The target is a nucleoplasmin-like domain-containing protein from Stentor coeruleus.

Target sequence: MFWGQAIEQGTTVNLSAFSNKGDIVHLSHINLQDTSSEGKTTVFITSEGKKFPLASLSKTMSQADFDLYLQTQSNVVFSVQGKGKAYLLGYFPPNHK

Starting binder sequence: DSEELEAEIDELVDQLWEAADGDPRALRSYVRHLRRYGELKGLAEEVDSYVQELDNLIDGPLDESAFKRVMRRMLRVLMQ

A model of the two together, with the target as the first chain:
């Protein structure tokens, strides 16, 4: 099952909202939508109460790839600083066994 | 169940198109990640022709209708 979220300044996405869809989500890609002509848009991940910059995006560096497996019940939160809008793409890993 | 799956596919296709915002680099990245998902499901051969069609569409004059049509076909394989 695929997972996608748009985020911008003033919004957050808590992975616990998707725990009914799976225990683990794979974050695969983040891109900046061309809604900001200038400046940096930084996507942050907050895990275990600590906030880290995950991607710093701009018109010239508008995409980042990720291979992150994140537990949906671990209070992982995504947020944005800056004027741009970011899109997060991932999936819930398929059950193959 | 089939109608719900088609609605989810249509929503995802529209979401990806809007999120790319005319940037072929974003579309190319989405196709690459969807292909990797297909590899995880053991469907790499089943989607390979759609990946090639999508790459050709992205490399040429980008047509929204054609891109969405091929993407829906690929997603029907991946999401069943």
């Amino acid at each position: 099952m695929f997972w996608g979220q748009a985020i911008e300044q003033g919004t957050t996405v808590n992975l616990s909202a998707f725990s009914n869809k799976g225990d683990i989500v794979h974050l695969s890609h983040i891109n900046l939508q061309d809604t900001s002509s200038e400046g940096k848009t930084t996507v942050f991940i907050t895990s275990e109460g600590k906030k880290f910059p995950l991607a710093s995006l701009s018109k010239t560096m508008s995409q980042a790839d990720f291979d992150l497996y994140l537990q949906t019940q671990s209070n992982v939160v995504f947020s944005v600083q800056g004027k741009g809008k970011a899109y997060l793409l991932g999936y819930f890993p398929p059950n193959h066994k | 169940d089939s109608e719900e799956l088609e609605a989810e596919i249509d929503e995802l296709v529209d979401q990806l198109w809007e999120a790319a915002d005319g940037d072929p680099r974003a579309l190319r990245s989405y196709v690459r990640h969807l292909r990797r998902y297909g590899e995880l499901k053991g469907l790499a051969e089943e989607v390979d022709s759609y990946v090639q069609e999508l790459d050709n569409l992205i490399d040429g004059p980008l047509d929204e209708s054609a891109f969405k049509r091929v993407m829906r076909r690929m997603l029907r394989v991946l999401m069943q």

Every structure here is computed rather than measured, as is every gain, loss or tie in binding.

The first trial makes the replacement Leu12Ile in the binder, and predicted binding is worse than that of the starting design, our current lead. Leu12, in helix 1, rests against the target's Phe2, whereas isoleucine only grazes it. Both are hydrophobic, but isoleucine branches closer to the backbone, and that shape probably reaches the ring less well.

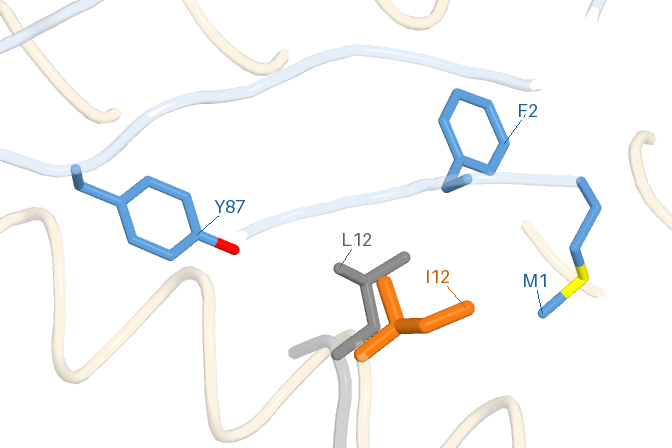
Leu12Ile near the target's Met1, Phe2 and Tyr87, with the old side chain gray, the new one orange and target residues blue. Only one of the repeated predictions is pictured each time, with dashes for its possible hydrogen bonds; the text follows the consensus of the predictions, so the two can differ.

The next trial combines Leu16Phe, Asp23Met, Tyr30Met and His33Arg. In the model, this variant seems to bind far less strongly than the current lead. It cannot be placed reliably on the target, so we know only the old contacts. The binder's Leu16 and Tyr30 both cover the target's Tyr87 and Leu89, while loop residue Asp23 is marginal. In helix 2, Tyr30 also hydrogen-bonds to the target's Asn31, and His33 to its Asp65 and Ser28 backbone. Any of the replacements could be responsible.

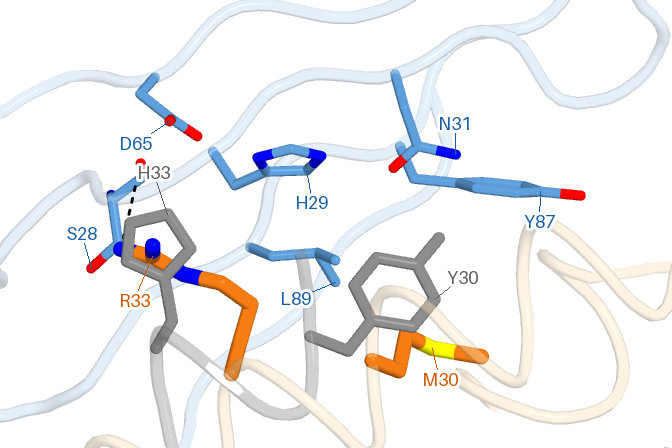
His33Arg and Tyr30Met beside the target's Ser28, His29, Asn31, Asp65, Tyr87 and Leu89.

Now we try Asp21Asn, and against the current lead it wins on predicted affinity by a wide margin. Asp21, in the loop after helix 1, sits close to the target's Asp34, negative charge beside negative charge. Asparagine is similar in size but neutral, and it hydrogen-bonds to the backbone of the target's Gln33. Relief of the repulsion is a likely reason for the gain. This variant becomes the current lead.

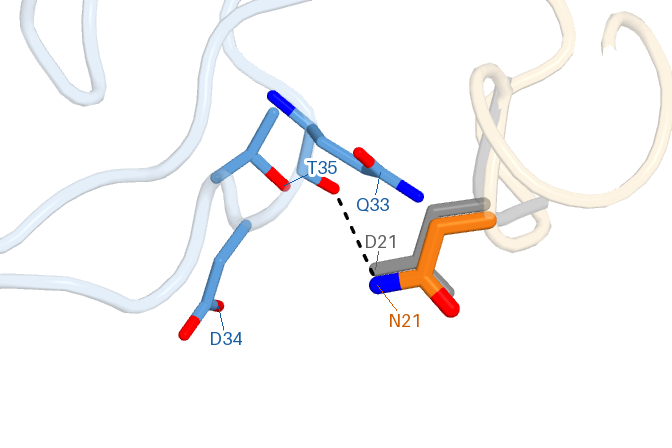
Asp21Asn beside the target's Gln33, Asp34 and Thr35.

After Gln15Leu, computed binding is far worse than that of the current lead. Gln15, in helix 1, lies against the target's Tyr87 and hydrogen-bonds to it. A leucine side chain cannot make that bond, which may matter in this design, but the variant has no dependable bound structure to check.

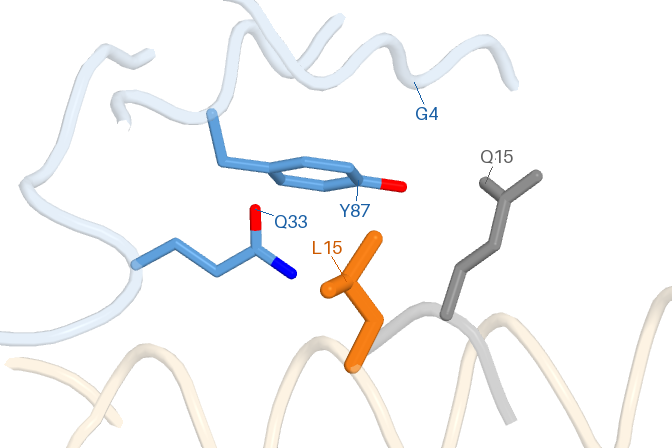
Gln15Leu near the target's Gly4, Gln33 and Tyr87.

With Gln15Phe, Ser29Ala and Tyr30His together, the binder is expected to hold the target much less strongly than the current lead does. Phe15 spreads over the target's Gly4, Gln5 and Tyr87 but gives up the hydrogen bond. Ala29 stays against the target's His29, without serine's bond to Gln63. His30 keeps the target's Asn31 and Leu89 while losing His29 and Tyr87. Neighbouring contacts shift too, with the binder's His33 reaching the target's Phe2 and Gly90, so the cost may come from a general resettling.

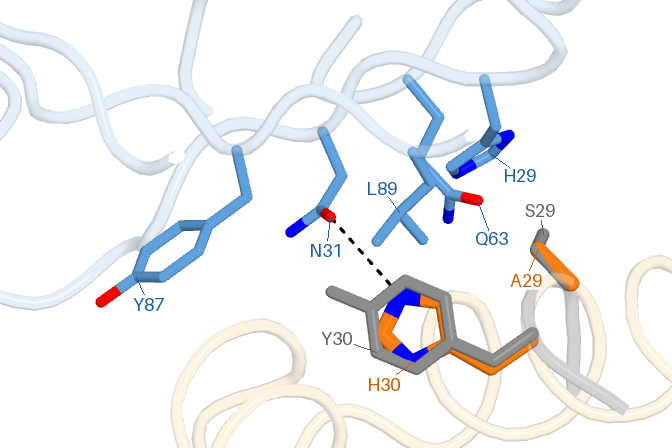
Tyr30His and Ser29Ala with the target's His29, Asn31, Gln63, Tyr87 and Leu89.

Next is Leu27Ala, which loses heavily to the current lead on predicted affinity. Neither side chain at this helix 2 position has a lasting contact with the target, so the contacts do not explain the result. Perhaps the binder's own fold needs more bulk here than alanine supplies.

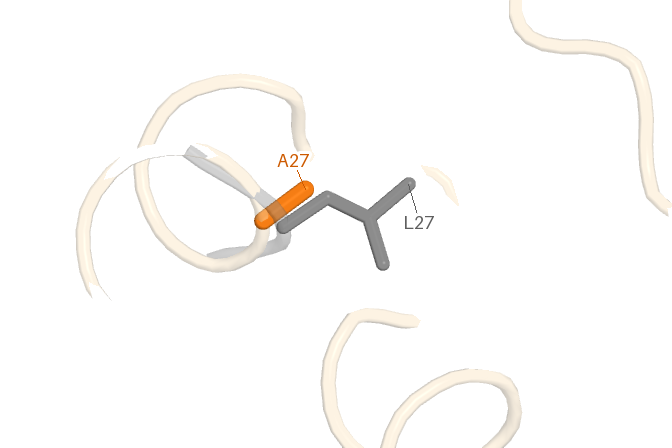
Leu27Ala, with no target residue close enough to be drawn.

Modelled binding after Ser29Ala, His33Lys and Ser65Arg is worse than that of the current lead. Ala29 again lacks the bond to the target's Gln63, and position 65, in the binder's helix 4, stays off the interface. Lys33 forms a salt bridge with the target's Asp65, but the binder's Arg32 loses its own bridge to that residue, and Tyr30 leaves the target's His29. The new charge pair may simply displace an existing one.

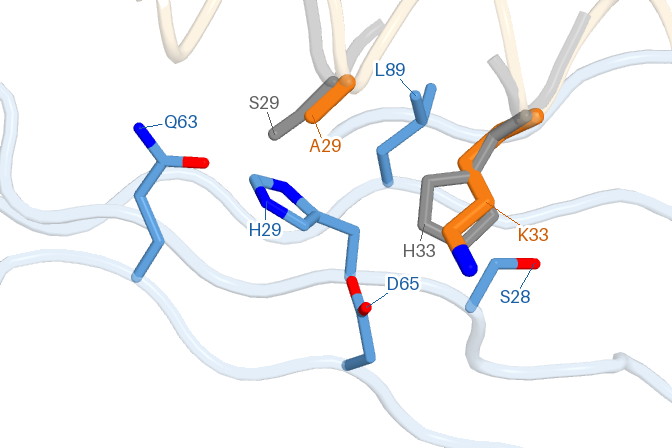
His33Lys and Ser29Ala near the target's Ser28, His29, Gln63, Asp65 and Leu89.

The variant carrying Leu16Met, Ser29Asp and Leu75Gly appears, by prediction, to bind far less strongly than the current lead. No trustworthy complex emerges. Glycine removes the helix 4 side chain that meets the target's Phe2, and it tends to destabilize helices. Aspartate puts a charge where serine meets the target's His29 and Gln63, and methionine alters the residue covering its Tyr87 and Leu89. We cannot separate these effects.

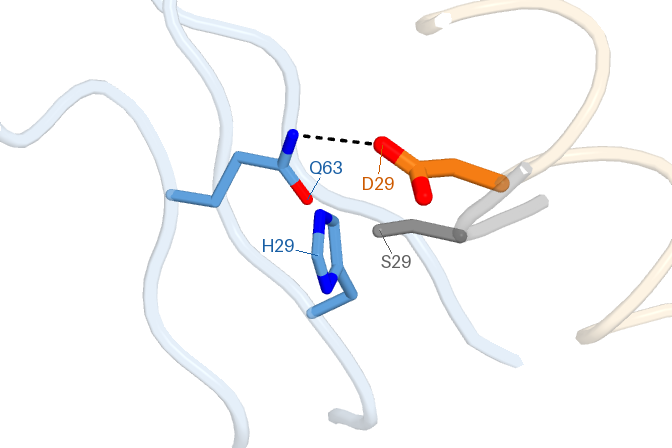
Ser29Asp beside the target's His29 and Gln63.

Against the current lead, the combination of Tyr37Asp, Leu75Val and Leu78Ser loses badly on computed affinity. All the original residues touch the target's Phe2. Tyr37, in helix 2, also lies against its Tyr91 and Pro94 and hydrogen-bonds to its Met1 backbone. The variant's placement is uncertain, but smaller or polar side chains plausibly strip away the hydrophobic shell around Phe2.

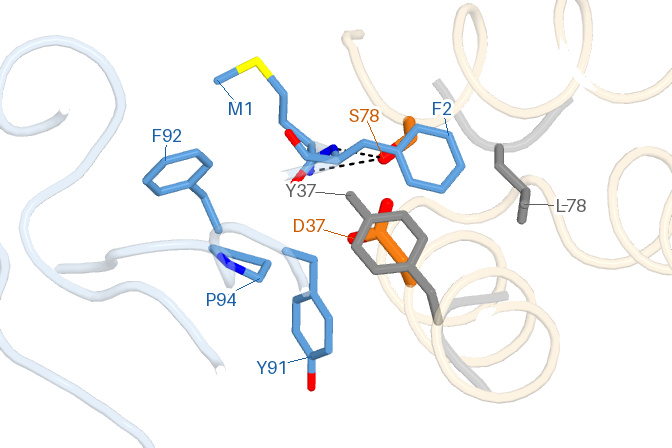
Tyr37Asp and Leu78Ser with the target's Met1, Phe2, Tyr91, Phe92 and Pro94.

After Leu16Phe, Arg32Lys and Tyr37Glu, predicted binding is far worse than that of the current lead. Again the model finds no convincing arrangement. Lysine retains the charge that Arg32 offers the target's Asp65, though with different geometry, and phenylalanine adds bulk near its Leu89. Glutamate puts an acid on the nonpolar patch that the binder's Tyr37 covers, a likely problem, though not one tested alone.

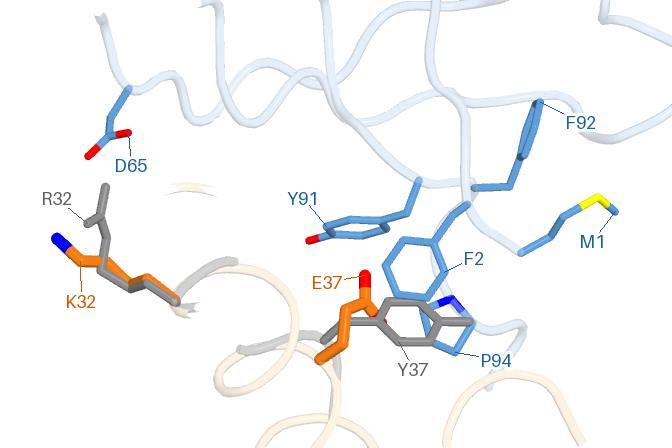
Tyr37Glu and Arg32Lys, laid onto the earlier design's pose, near the target's Met1, Phe2, Asp65, Tyr91 and Pro94.

The following trial joins Leu12Phe, Ser29Ala, Tyr30His and Leu34Ile, and the modelled variant seems to bind more strongly than the current lead. Phe12 keeps the target's Phe2 and extends to its Leu89, while Ile34, in helix 2, maintains leucine's contact with Phe2. Ala29 gives up the bond to the target's Gln63, and His30 leaves its His29 but retains Asn31, Tyr87 and Leu89. Ala29 and His30 fared poorly alongside Phe15, so their company evidently matters. The wider reach of Phe12 is an attractive explanation, but an unproven one. All four replacements enter the current lead.

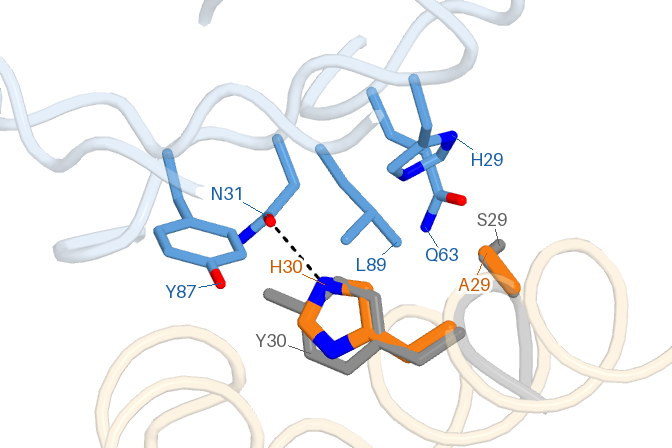
Tyr30His and Ser29Ala near the target's His29, Asn31, Gln63, Tyr87 and Leu89.

With Arg25Leu, Ala29Thr and Leu40Tyr, all in helix 2, the variant loses by a large margin to the current lead on expected affinity. Arg25 only skims the target's Lys59, Ser62 and Gln63, Ala29 sits against its His29, and Leu40 meets its Tyr91 and Pro94. Threonine and tyrosine might crowd those contacts, but without a reliable structure that remains a guess.

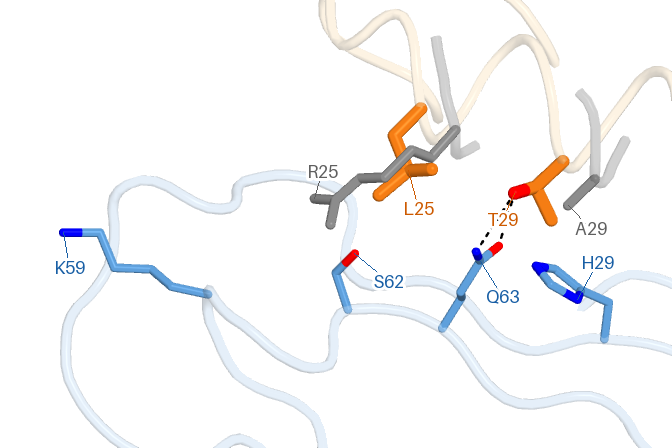
Ala29Thr and Arg25Leu beside the target's His29, Lys59, Ser62 and Gln63.

Predicted binding after Val13Ala, Gln15Leu and Ala26Ile is better than that of the current lead. Position 13, in helix 1, makes no lasting target contact either way. Leu15 trades the hydrogen bond to the target's Tyr87 for nonpolar contact with Gly4 and Tyr87. In helix 2, Ile26 settles against the target's Asn31 and Gln63, which alanine hardly reached. The binder's His33 gains packing with the target's Asp65, while Leu16 and His30 leave Tyr87, and His30 loses its bond to Asn31. All three replacements are carried forward, including the leucine that did so poorly earlier.

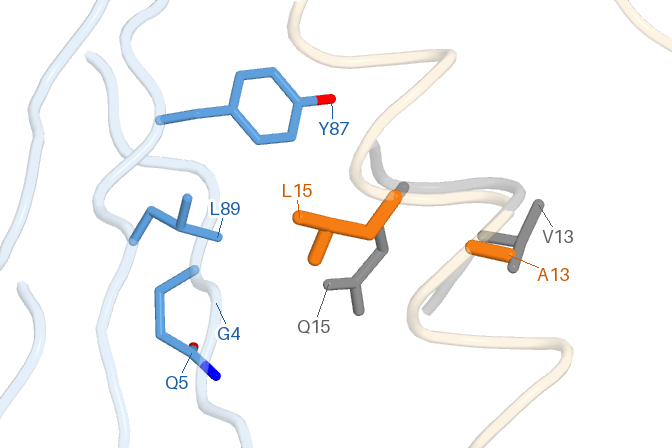
Gln15Leu and Val13Ala near the target's Gly4, Gln5, Tyr87 and Leu89.

Now comes the reversal Leu15Gln, and the variant is computed to bind about as strongly as the current lead. Glutamine recovers its hydrogen bond to the target's Tyr87 and gives up Gly4, while the binder's His30 regains the target's Asn31 and Tyr87. Either residue serves in this setting, so the preceding gain probably comes from Ile26, Ala13 or both. The current lead keeps Leu15.

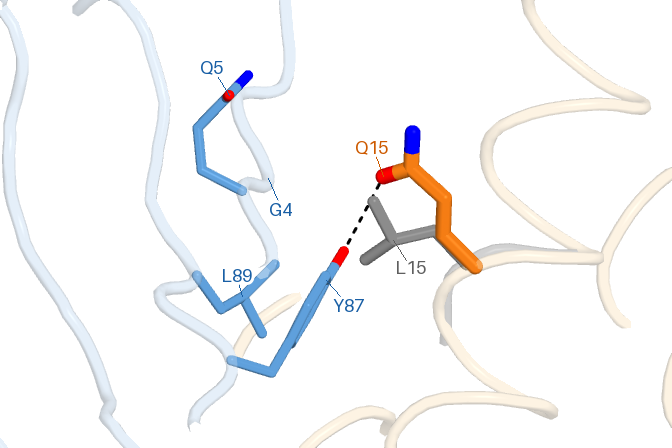
Leu15Gln beside the target's Gly4, Gln5, Tyr87 and Leu89.

Against the current lead, the variant with Glu18Gln, Ile26Val and Tyr37Leu loses on modelled affinity. Position 18, in helix 1, bonds to the target's Gln33 through the backbone, and that bond survives. The shorter Val26 keeps the target's Asn31 but loses Gln63. Leu37 still covers the target's Phe2, Tyr91 and Pro94, but has no hydroxyl for the Met1 backbone. Either loss could contribute, and a new contact between the binder's Phe12 and the target's Trp3 apparently does not compensate.

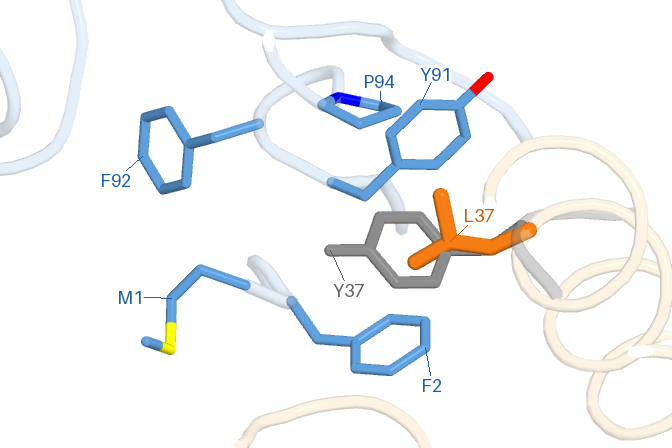
Tyr37Leu with the target's Met1, Phe2, Tyr91, Phe92 and Pro94.

After Ala19His, Tyr37Val, Leu40Phe and Leu75Tyr, binding is expected to be far worse than that of the current lead. The bound arrangement is left unresolved. Ala19, in helix 1, lies against the target's Tyr87 and makes a backbone hydrogen bond with its Asn31, a close approach that may leave no room for histidine. The other replacements shrink or enlarge side chains facing the target's Phe2 and Tyr91, so the cause is ambiguous.

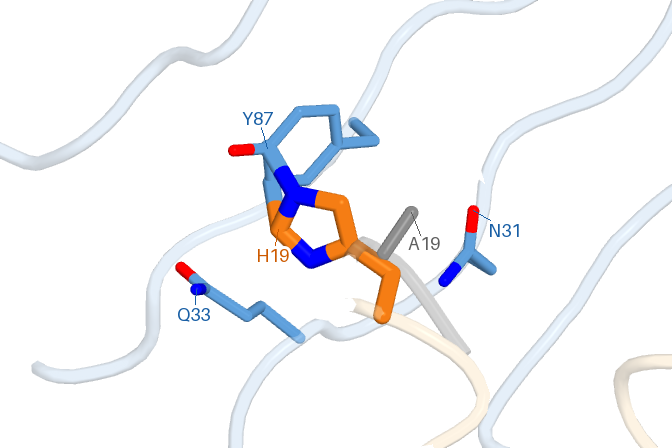
Ala19His near the target's Asn31, Gln33 and Tyr87.

The variant with Ser2Glu, Leu27His and Phe67Tyr seems, in the calculation, to bind about as strongly as the current lead, which stays in place. These positions, in helices 1, 2 and 4, have no persistent target contacts before or after. Histidine is tolerated here at position 27, consistent with a need for bulk rather than leucine itself. The binder's Asn21 loses its bond to the target's Gln33 backbone, hinting that removing the charge there matters more than that bond.

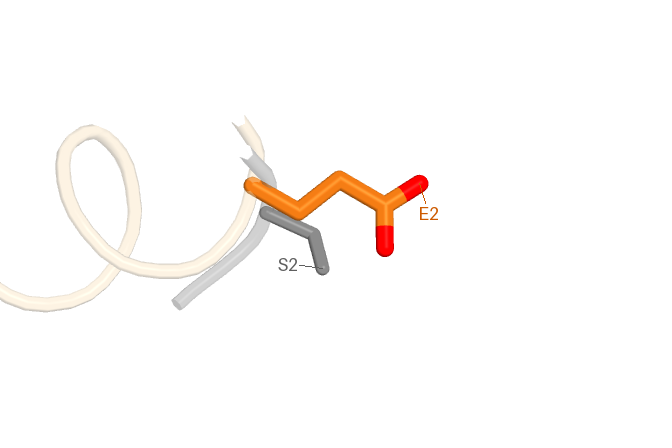
Ser2Glu, with no target residue near enough to be drawn.

With Phe12Tyr, Leu16Phe and Asn21Pro, the variant loses heavily to the current lead on predicted affinity. Tyr12 adds a hydrogen bond to the backbone of the target's Phe2 but leaves Leu89, while Phe16 touches both. Pro21 cannot donate a hydrogen bond and only brushes the target's Gln33, and the binder's Ala29 leaves the target's His29. A stiffened loop or crowded aromatic rings could be responsible. Every variant with Phe16 has fared badly, though always alongside other replacements.

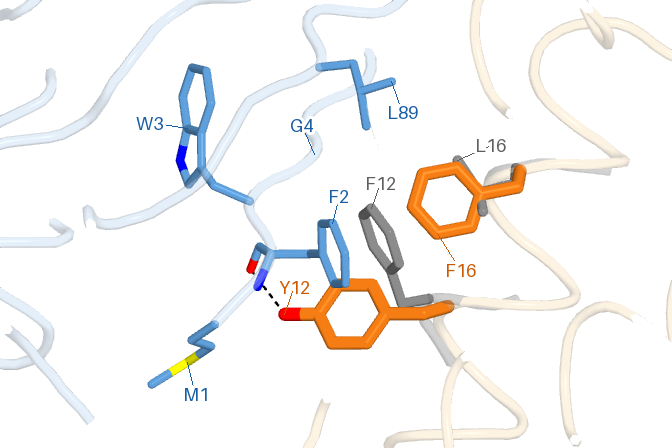
Phe12Tyr and Leu16Phe beside the target's Met1, Phe2, Trp3, Gly4 and Leu89.

The best design overall is therefore the current lead, carrying Leu12Phe, Val13Ala, Gln15Leu, Asp21Asn, Ala26Ile, Ser29Ala, Tyr30His and Leu34Ile. It is predicted to bind far better than the starting design, with a confidently modelled interface.

Final binder sequence: DSEELEAEIDEFADLLWEAANGDPRILRAHVRHIRRYGELKGLAEEVDSYVQELDNLIDGPLDESAFKRVMRRMLRVLMQ

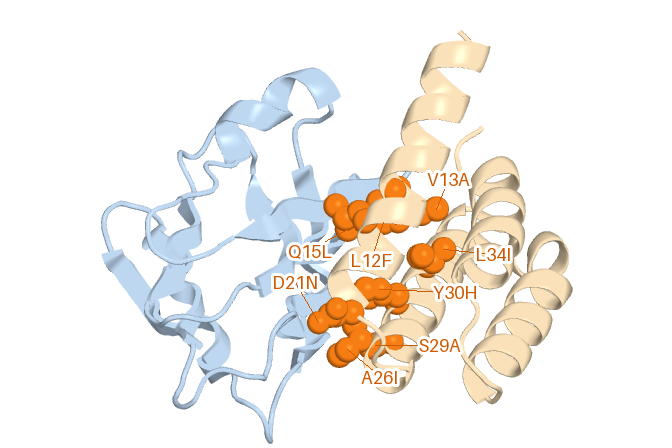
The whole final complex, with the target pale blue, the binder pale orange and side chains that differ from the start as orange spheres.

So what does this target want? The predictions favor a hydrophobic shell around its Phe2, built from the binder's Phe12, Ile34, Tyr37, Leu75, Leu78 and Met79. Tyrosine suits position 37 because it both covers nonpolar surface and bonds to the target's Met1 backbone, with the binder's Leu40 and Lys41 continuing over the target's Tyr91 and Pro94. Across the target's Tyr87 and Leu89, the favored binder has leucine at 16, a small alanine at 19 and histidine at 30. Position 15 accepts glutamine or, depending on the rest of the design, leucine.

On the polar side, the best-supported choice is a neutral asparagine at binder position 21, near the target's Asp34. The predictions also favor, with less direct evidence, isoleucine at 26 to reach the target's Asn31 and Gln63, a small residue at 29 against its His29, and Arg32 with His33 to engage its Asp65.

They argue against aspartate at binder position 21, isoleucine at 12 and alanine at 27, even though that position lies off the interface. More tentatively, since these replacements came in groups, they advise against acidic or smaller side chains in the shell around the target's Phe2, and against extra bulk at binder positions 16 and 19.